Engineer: The target is a cupin domain protein from Halogeometricum, possibly just one domain of it, with this sequence: MSDAEPVVKRAESIEYESVGAAEGMSKGVLVDASDGAPNFAIRRFVLEPGASVPKHTNEVEHEQYVLSGQYTVGIEGEEYEVAAGDSLLIPAGAVHWYRNDSEVEGTFLCAVPNGDDEIQVLEE

The starting design is an 89-residue minibinder: HKLSPAQKREFKREMEQILARYAQRLAEARRRWKERRAPVKEALAQGMPPAEAKARLARLMEELRIEQERIEDAMQAEIARLKRKFRQQ

Predicted structure:
């Protein structure tokens, strides 16, 4: 049971930040623990045309839904072309990467459990 | 298989150096690609047939993709060497 107050955030209020070493990817945190959400966060990612996100892993799983565009996701050595309306599960510890080879921005939602989401390269 | 705390710190430091170098190379590749596509976008605005502009932009994107793959392959090779170094200790 959550003690959080209801929250509605307007799309234009979301601040986007570049994602670390990733070229052409930015992240907007939509709703997370700082809003009182106790179990998971929802983030929106933008992959600009020509974006390339190198191989990495995360300690927690990521559930994703593609909002717009089309792009390539590599997961555990297999490549998947994804487009608006597709859903993905990236298991905890799975090696993955992204590449937007199109002239159209790709965007997706990402749900992630609360907790440590550090990149783990030692366990690969 | 498991590293000591000191080994984990050194591994992390060396890994961060690899990632930073290759992030810079990827950023440079994308910057060059942006510079090459800008005149095509301008020509389109000035009347280049859309099909011709699409073909030229697709070629530039393919060249960027090839360059990105080469950079990422090189990065993965360095990461693999680093993992072997610490696995042998």
């Amino acid at each position: 049971m959550s003690d959080a107050e209801p929250v509605v955030k307007r799309a234009e209020s979301i601040e986007y930040e570049s994602v670390g070493a990733a070229e052409g990817m930015s992240k907007g945190v939509l709703v997370d623990a700082s809003d009182g959400a106790p179990n998971f966060a929802i983030r929106r990612f933008v992959l600009e045309p020509g974006a390339s996100v190198p191989k990495h892993t995360n300690e927690v799983e990521h559930e994703q839904y593609v909002l717009s565009g089309q792009y390539t996701v590599g997961i555990e050595g297999e490549e998947y072309e994804v487009a608006a309306g597709d859903s993905l599960l990236i298991p905890a510890g799975a090696v993955h990467w992204y590449r937007n080879d199109s002239e159209v921005e790709g965007t997706f939602l990402c749900a992630v459990p609360n907790g440590d989401d550090e990149i783990q390269v030692l366990e690969e | 298989h498991k590293l000591s705390p000191a080994q984990k710190r050194e591994f992390k430091r060396e890994m961060e150096q690899i990632l930073a170098r290759y992030a810079q190379r990827l950023a440079e590749a994308r910057r060059r690609w942006k510079e090459r596509r800008a005149p095509v976008k301008e020509a389109l605005a000035q009347g280049m047939p859309p099909a011709e502009a699409k073909a030229r932009l697709a070629r530039l994107m393919e060249e960027l993709r090839i360059e990105q793959e080469r950079i990422e392959d090189a990065m993965q090779a360095e990461i693999a060497r680093l993992k072997r170094k610490f696995r042998q200790q």

Which part of the target are we looking at?

Analyst: The site includes strand residues Gly50 to Ser52, Arg99 and Asn100. The loops contribute Gly20, Ala21, Glu23, Gly24, Glu48, Pro49, Pro54, Lys55, Asp101 to Glu103, Glu118 and Val121 to Glu123. All structures and outcomes here are computed predictions, and real binding may differ. The starting design cannot be placed on the target with confidence.

Engineer: The first candidate has L64F and R65M, in the binder's second helix. What happens?

Analyst: It comes out behind the starting design in the prediction. A leucine becomes aromatic and its neighbor loses a positive charge, but neither version docks reliably, so contacts cannot explain the difference.

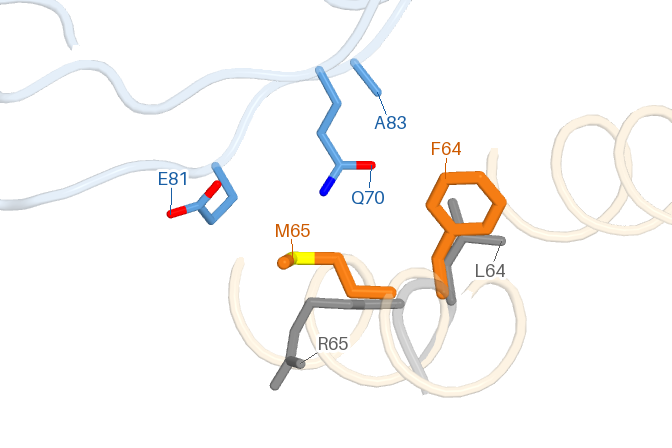
L64F and R65M near target Gln70, Glu81 and Ala83, with the old binder laid onto the new pose, old side chains in gray, new ones in orange and target residues in blue. Here and below, any dashes link polar atoms that lie close in one sampled model; the text goes by what most predictions agree on, which may be fewer bonds.

Engineer: What about R30Q in the first helix, with L57N and Q68I in the second?

Analyst: The predicted effect is negative. The mutations remove a charge and trade polar and nonpolar character at the other positions. The binder's placement remains uncertain, and none can be blamed individually.

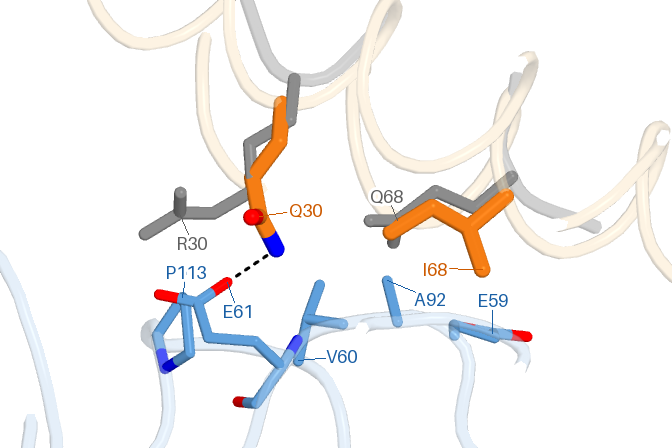
R30Q and Q68I near target Glu59, Val60 and Glu61, with the old binder laid onto the new pose.

Engineer: And Q68M with Q88S, both in the second helix?

Analyst: This candidate is predicted to impair binding. Methionine gives up glutamine's hydrogen-bonding amide, and serine shortens a side chain near the binder's end. Without a dependable pose the cause is unclear, and the starting design remains the current lead.

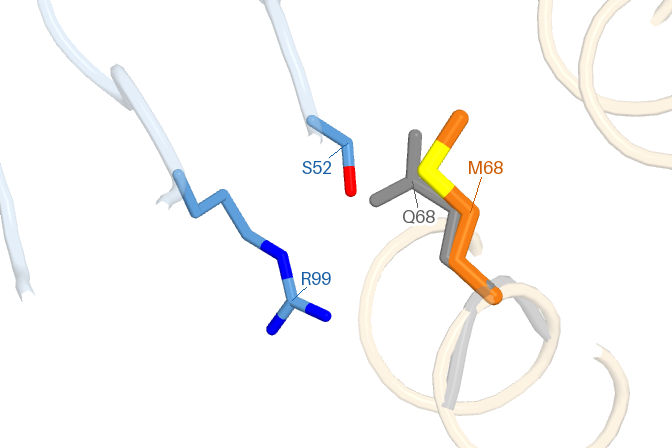
Q68M near target Ser52 and Arg99, with the old binder laid onto the new pose.

Engineer: How does L26R do, in the first helix?

Analyst: The modelled interface improves, and this becomes the current lead. With leucine there is no trustworthy placement; with arginine the binder settles, and Arg26 rests against the target's Pro54. Arginine's longer chain probably reaches the proline ring while its charged end tolerates the polar surroundings.

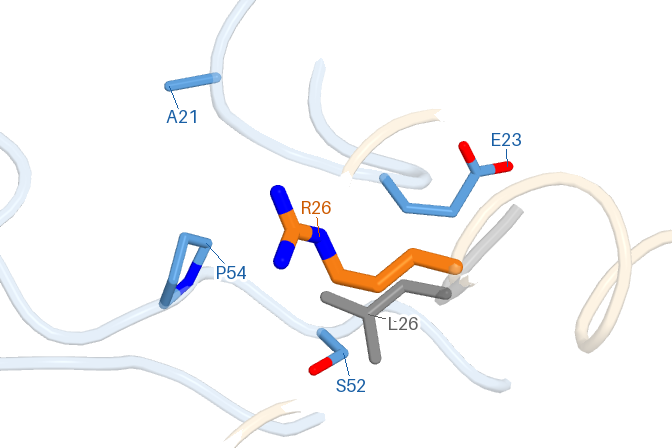
L26R with target Ala21, Glu23, Ser52 and Pro54.

Engineer: Next, E14Q and M15I, earlier in that helix?

Analyst: Together they come out ahead in the prediction, and both are carried forward. Neither position holds a steady target contact before or after. Elsewhere, the binder's Arg26 gains contact with target Glu23, and its Glu72 with target Pro54. Removing a negative charge near an acidic target might help, as might a more rigid hydrophobic side chain, but the effect looks indirect and cannot be divided between them.

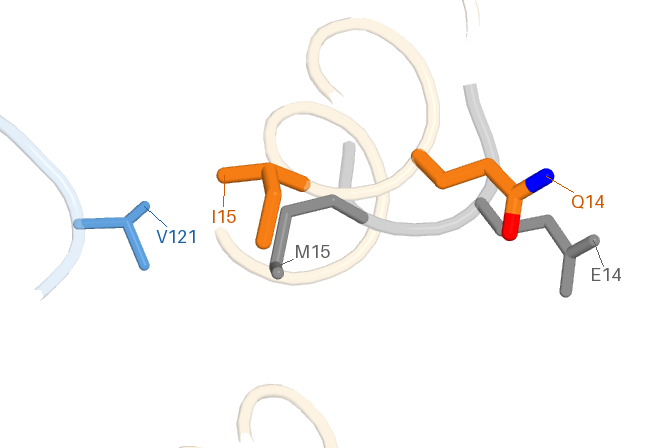
E14Q and M15I with target Val121.

Engineer: What do Q68A and E72R do in the second helix?

Analyst: The modelled interface deteriorates sharply. In the current lead, Gln68 hydrogen-bonds to the backbone of target Gly50 and lies against Ser52. Glu72 contacts target Pro54 and Lys55 and hydrogen-bonds to the Lys55 backbone. The candidate has no reliable pose. Alanine cannot make glutamine's bond, and arginine puts a positive charge beside a lysine, so either could be responsible.

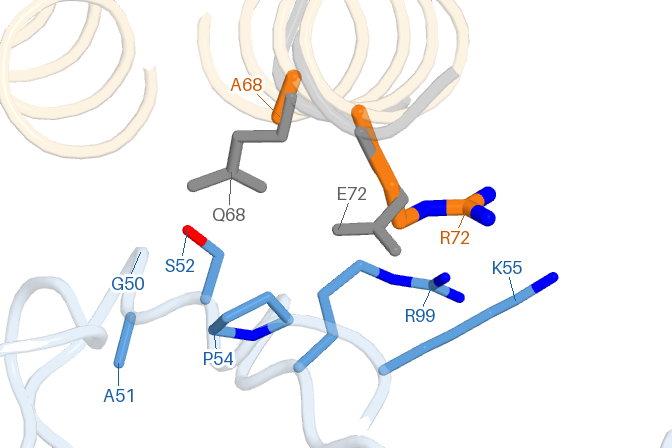
Q68A and E72R laid onto the earlier pose, with target Gly50, Ser52, Pro54 and Lys55.

Engineer: How about E72Q, K83M and R87Q, along the same helix?

Analyst: The predicted effect is strongly negative, and the binder again loses its defined position. Beforehand, Glu72 holds target Pro54 and Lys55, Lys83 leans on target Leu122, and Arg87 has no lasting contact. Glutamine keeps glutamate's shape without its charge, which suggests the charge matters, though the other mutations may contribute.

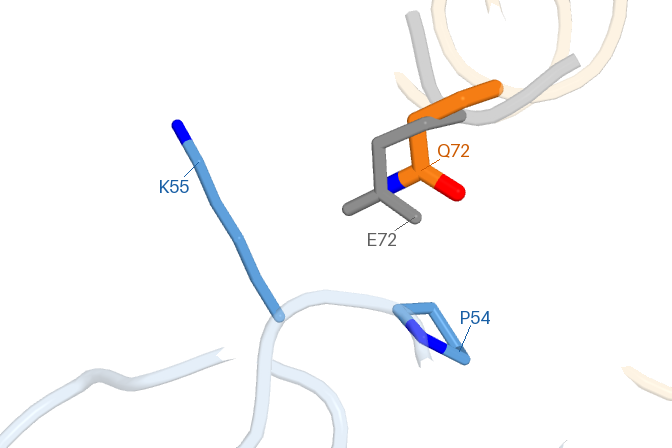
E72Q with target Pro54 and Lys55.

Engineer: Back in the first helix, what comes of R26K, A27N and R30K?

Analyst: They fall far behind in the prediction, with no convincing docking. In the current lead, Arg26 contacts target Glu23 and Pro54, and Ala27 only grazes Glu23. Arg30 lies against target Glu23, Glu48 and Gly50, forms a salt bridge with Glu23 and hydrogen-bonds to the Pro49 backbone. The lysines preserve the charges, so arginine's broad, flat end may matter, but Asn27 could also be at fault.

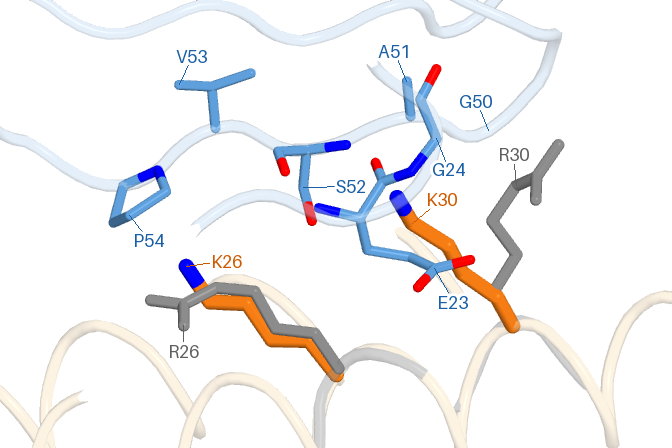
R26K and R30K laid onto the earlier pose, with target Glu23, Gly50, Ser52 and Pro54.

Engineer: What does Q68N do by itself?

Analyst: It is predicted to impair binding. Asparagine still touches target Ser52 but loses the hydrogen bond to the Gly50 backbone. Binder Met61 gains contact with target Pro49, while Arg26 slips off Glu23. The amide is the same on a chain one carbon shorter, so reach is the likely problem.

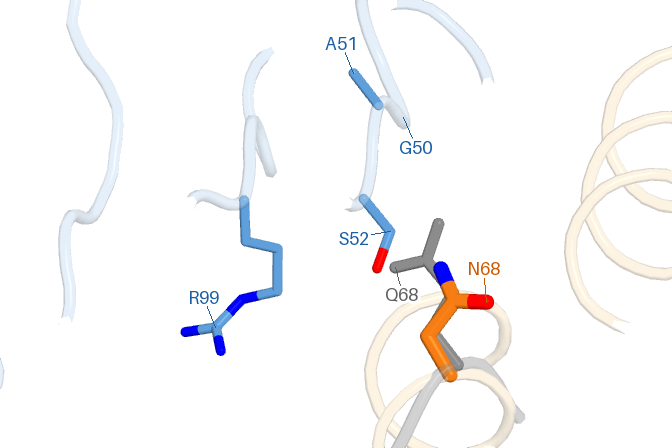
Q68N with target Gly50, Ala51, Ser52 and Arg99.

Engineer: And R30F?

Analyst: The prediction is essentially unchanged, and the current lead stays. Phenylalanine gives up arginine's salt bridge and backbone hydrogen bond, and lies against target Glu23, Gly24 and Gly50. New salt bridges join binder Lys34 to target Glu48 and binder Arg65 to target Asp101. Meanwhile, binder Met61 leaves Ser102, and Gln68 leaves Gly50 and Ser52. These shifts seem to cancel out, and a flat ring may cover the glycines about as well as arginine does.

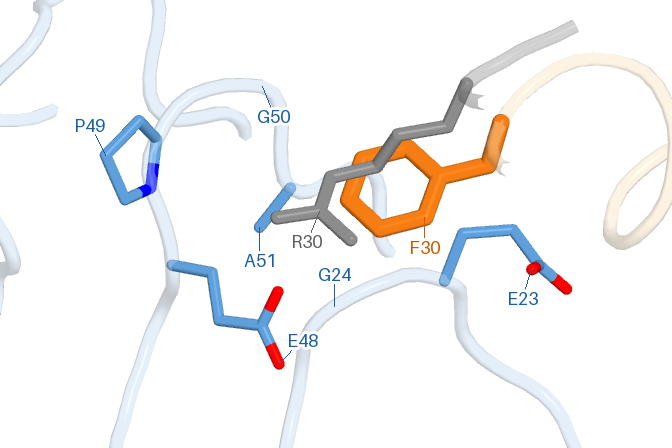
R30F with target Glu23, Gly24, Glu48, Pro49 and Gly50.

Engineer: What about L19F, in the first helix?

Analyst: The predicted effect is positive, making this the current lead. Leucine hardly reaches target Val121, whereas phenylalanine fits against Ala21, Pro54, Ile119 and Val121. Those target residues form a nonpolar patch, and the larger ring probably fills space that leucine leaves open.

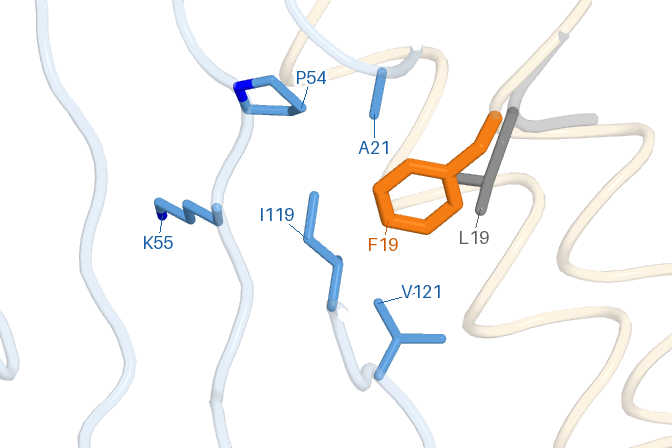
L19F with target Ala21, Pro54, Ile119 and Val121.

Engineer: Now A27H and P39K in the first helix, plus A51G in the binder's second?

Analyst: The modelled interface improves, and all three join the current lead. Where alanine just brushes target Glu23, histidine lies against it and forms a hydrogen bond. Binder positions 39 and 51 make no steady contact in either form. Binder Lys12 also gains a salt bridge to target Glu118, and Arg37 gains contact with target Glu103. Histidine offers the most direct explanation, but its share is not isolated.

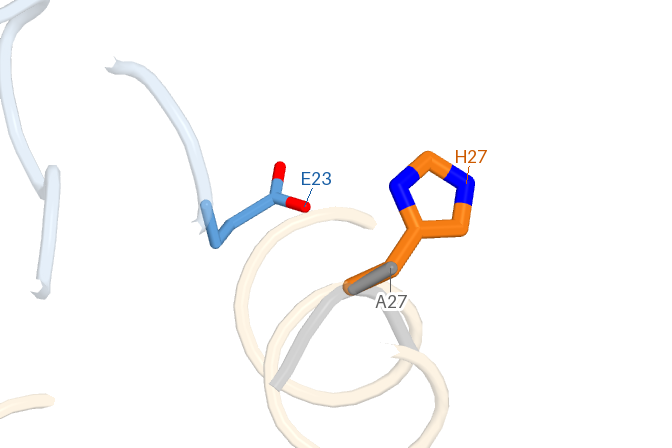
A27H with target Glu23.

Engineer: How do R26N and R37K fare in that first helix?

Analyst: They are predicted to impair binding severely. Asn26 keeps target Glu23 and hydrogen-bonds to the Ser52 backbone, but loses Pro54. Lys37 retains the salt bridge to target Glu103 without arginine's packing. Binder Phe19 also comes away from Pro54 and Val121, and Met61 from Ser102. Binder Arg65 gains a salt bridge to target Asp101 and Lys83 reaches Leu122, but these apparently cannot make up for the lost packing.

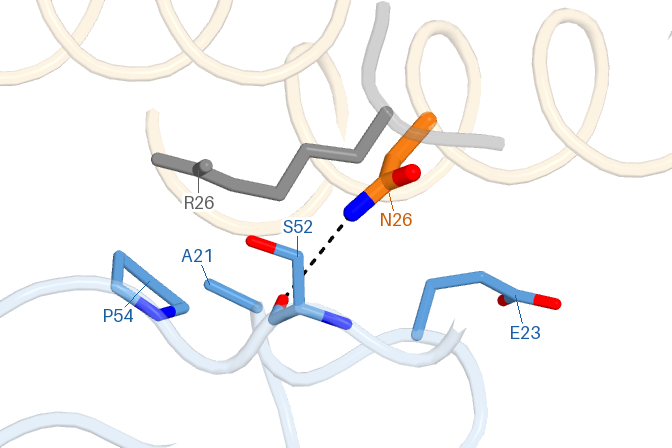
R26N with target Ala21, Glu23, Ser52 and Pro54.

Engineer: What if R26K is the only mutation?

Analyst: It comes out behind in the prediction. Lysine keeps target Glu23 and adds packing and a hydrogen bond at Ser52, yet it too misses Pro54. Binder Ala23 loses target Ala21, Trp33 loses Gly50, and Glu72 no longer packs against Lys55. Positive charge alone seems insufficient here. Among the residues tried at this position, only arginine is seen covering the proline.

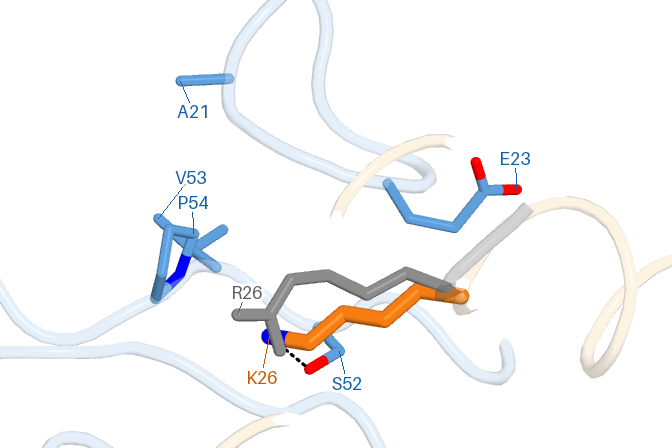
R26K with target Ala21, Glu23, Ser52 and Pro54.

Engineer: And R65W, in the second helix?

Analyst: The modelled interface deteriorates badly. Arg65 lies alongside target Arg99, and with tryptophan the whole pose becomes uncertain. The rigid double ring may be a poor fit for this polar spot, although that one contact hardly explains so large a loss.

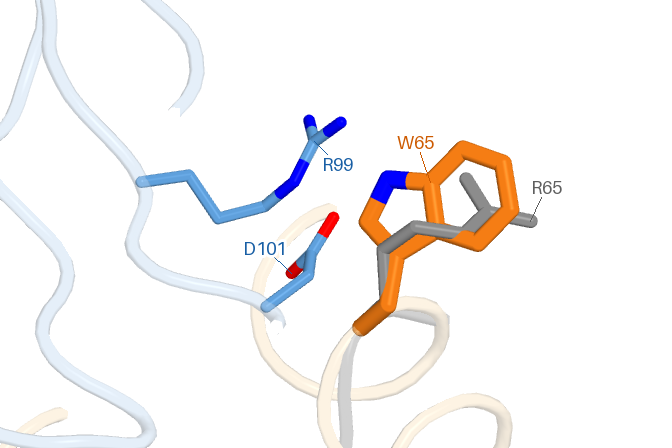
R65W laid onto the earlier pose, with target Arg99 and Asp101.

Engineer: What does K83L do, near the end of that helix?

Analyst: The predicted effect is about neutral, so the current lead keeps its lysine. Lys83 rests on target Glu123, while leucine only skims Leu122. Binder Phe11 gains contact with target Val121. This edge of the interface seems tolerant of the swap.

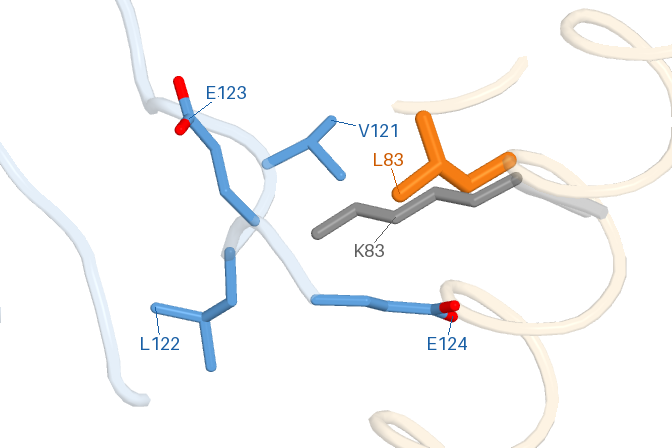
K83L with target Val121, Leu122, Glu123 and Glu124.

Engineer: What about R65K together with E72L?

Analyst: That candidate lands far behind in the prediction and has no dependable pose. The current lead uses Arg65 against target Arg99, and Glu72 against Pro54 and Lys55. Leucine's side chain has neither a charge nor any way to hydrogen-bond to the Lys55 backbone. That is a plausible cause, but position 65 is also sensitive.

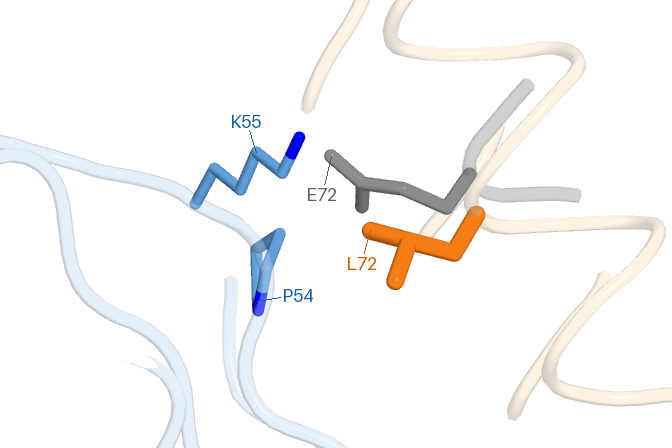
E72L with target Pro54 and Lys55.

Engineer: And E72D?

Analyst: The predicted effect is negative. Aspartate still touches target Pro54 but loses both the packing and the backbone hydrogen bond at Lys55. Binder Lys12 also loses its salt bridge to target Glu118. Since the charge is preserved, glutamate's extra length appears to matter.

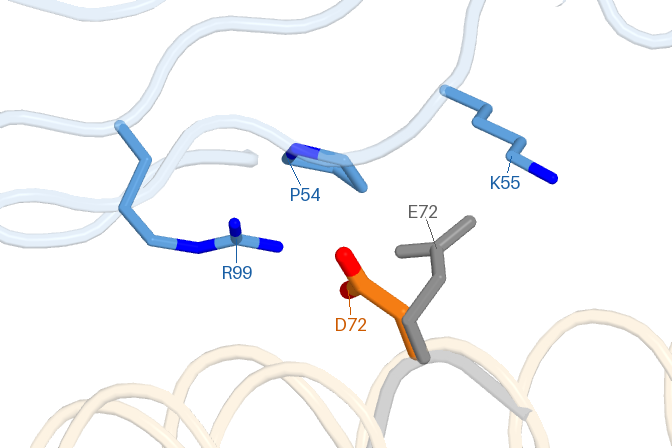
E72D with target Pro54, Lys55 and Arg99.

Engineer: Which design is best overall?

Analyst: The one carrying E14Q, M15I, L19F, L26R, A27H, P39K and A51G. It comes out far ahead of the start in the prediction, with a confidently modelled interface. Its sequence is: HKLSPAQKREFKRQIEQIFARYAQRRHEARRRWKERRAKVKEALAQGMPPGEAKARLARLMEELRIEQERIEDAMQAEIARLKRKFRQQ

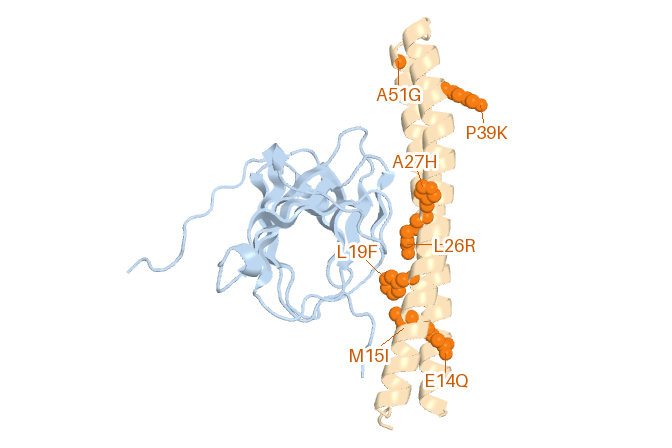
The final complex, with the target in pale blue, the binder in pale orange and side chains that differ from the start as orange spheres.

Engineer: So what does this target want from a binder?

Analyst: On the binder's first helix, the predictions favor an aromatic ring at 19 against target Ala21, Pro54 and Val121, and arginine at 26 spanning Glu23 and Pro54. His27 hydrogen-bonds to Glu23, though its benefit is only seen alongside other mutations. Position 30 accepts arginine or phenylalanine over Gly50. Binder Phe11, Ile15 and Trp33 add packing, while Lys12 and Arg37 pair with target Glu118 and Glu103.

On the second helix, the predictions favor glutamine at 68 and glutamate at 72, long enough to reach the backbones of target Gly50 and Lys55, and arginine at 65 beside Arg99. Binder Met61 and Leu64 cover target Gly50, and Met75 adds to the packing around Pro54. Position 83 is more forgiving.

They argue against shortening 68 or 72, replacing Arg26 with lysine, or putting tryptophan at 65. Every candidate that removes the negative charge at 72 also fares much worse, though always with other mutations present. Even a swap that preserves charge can cost the reach and packing this surface appears to need.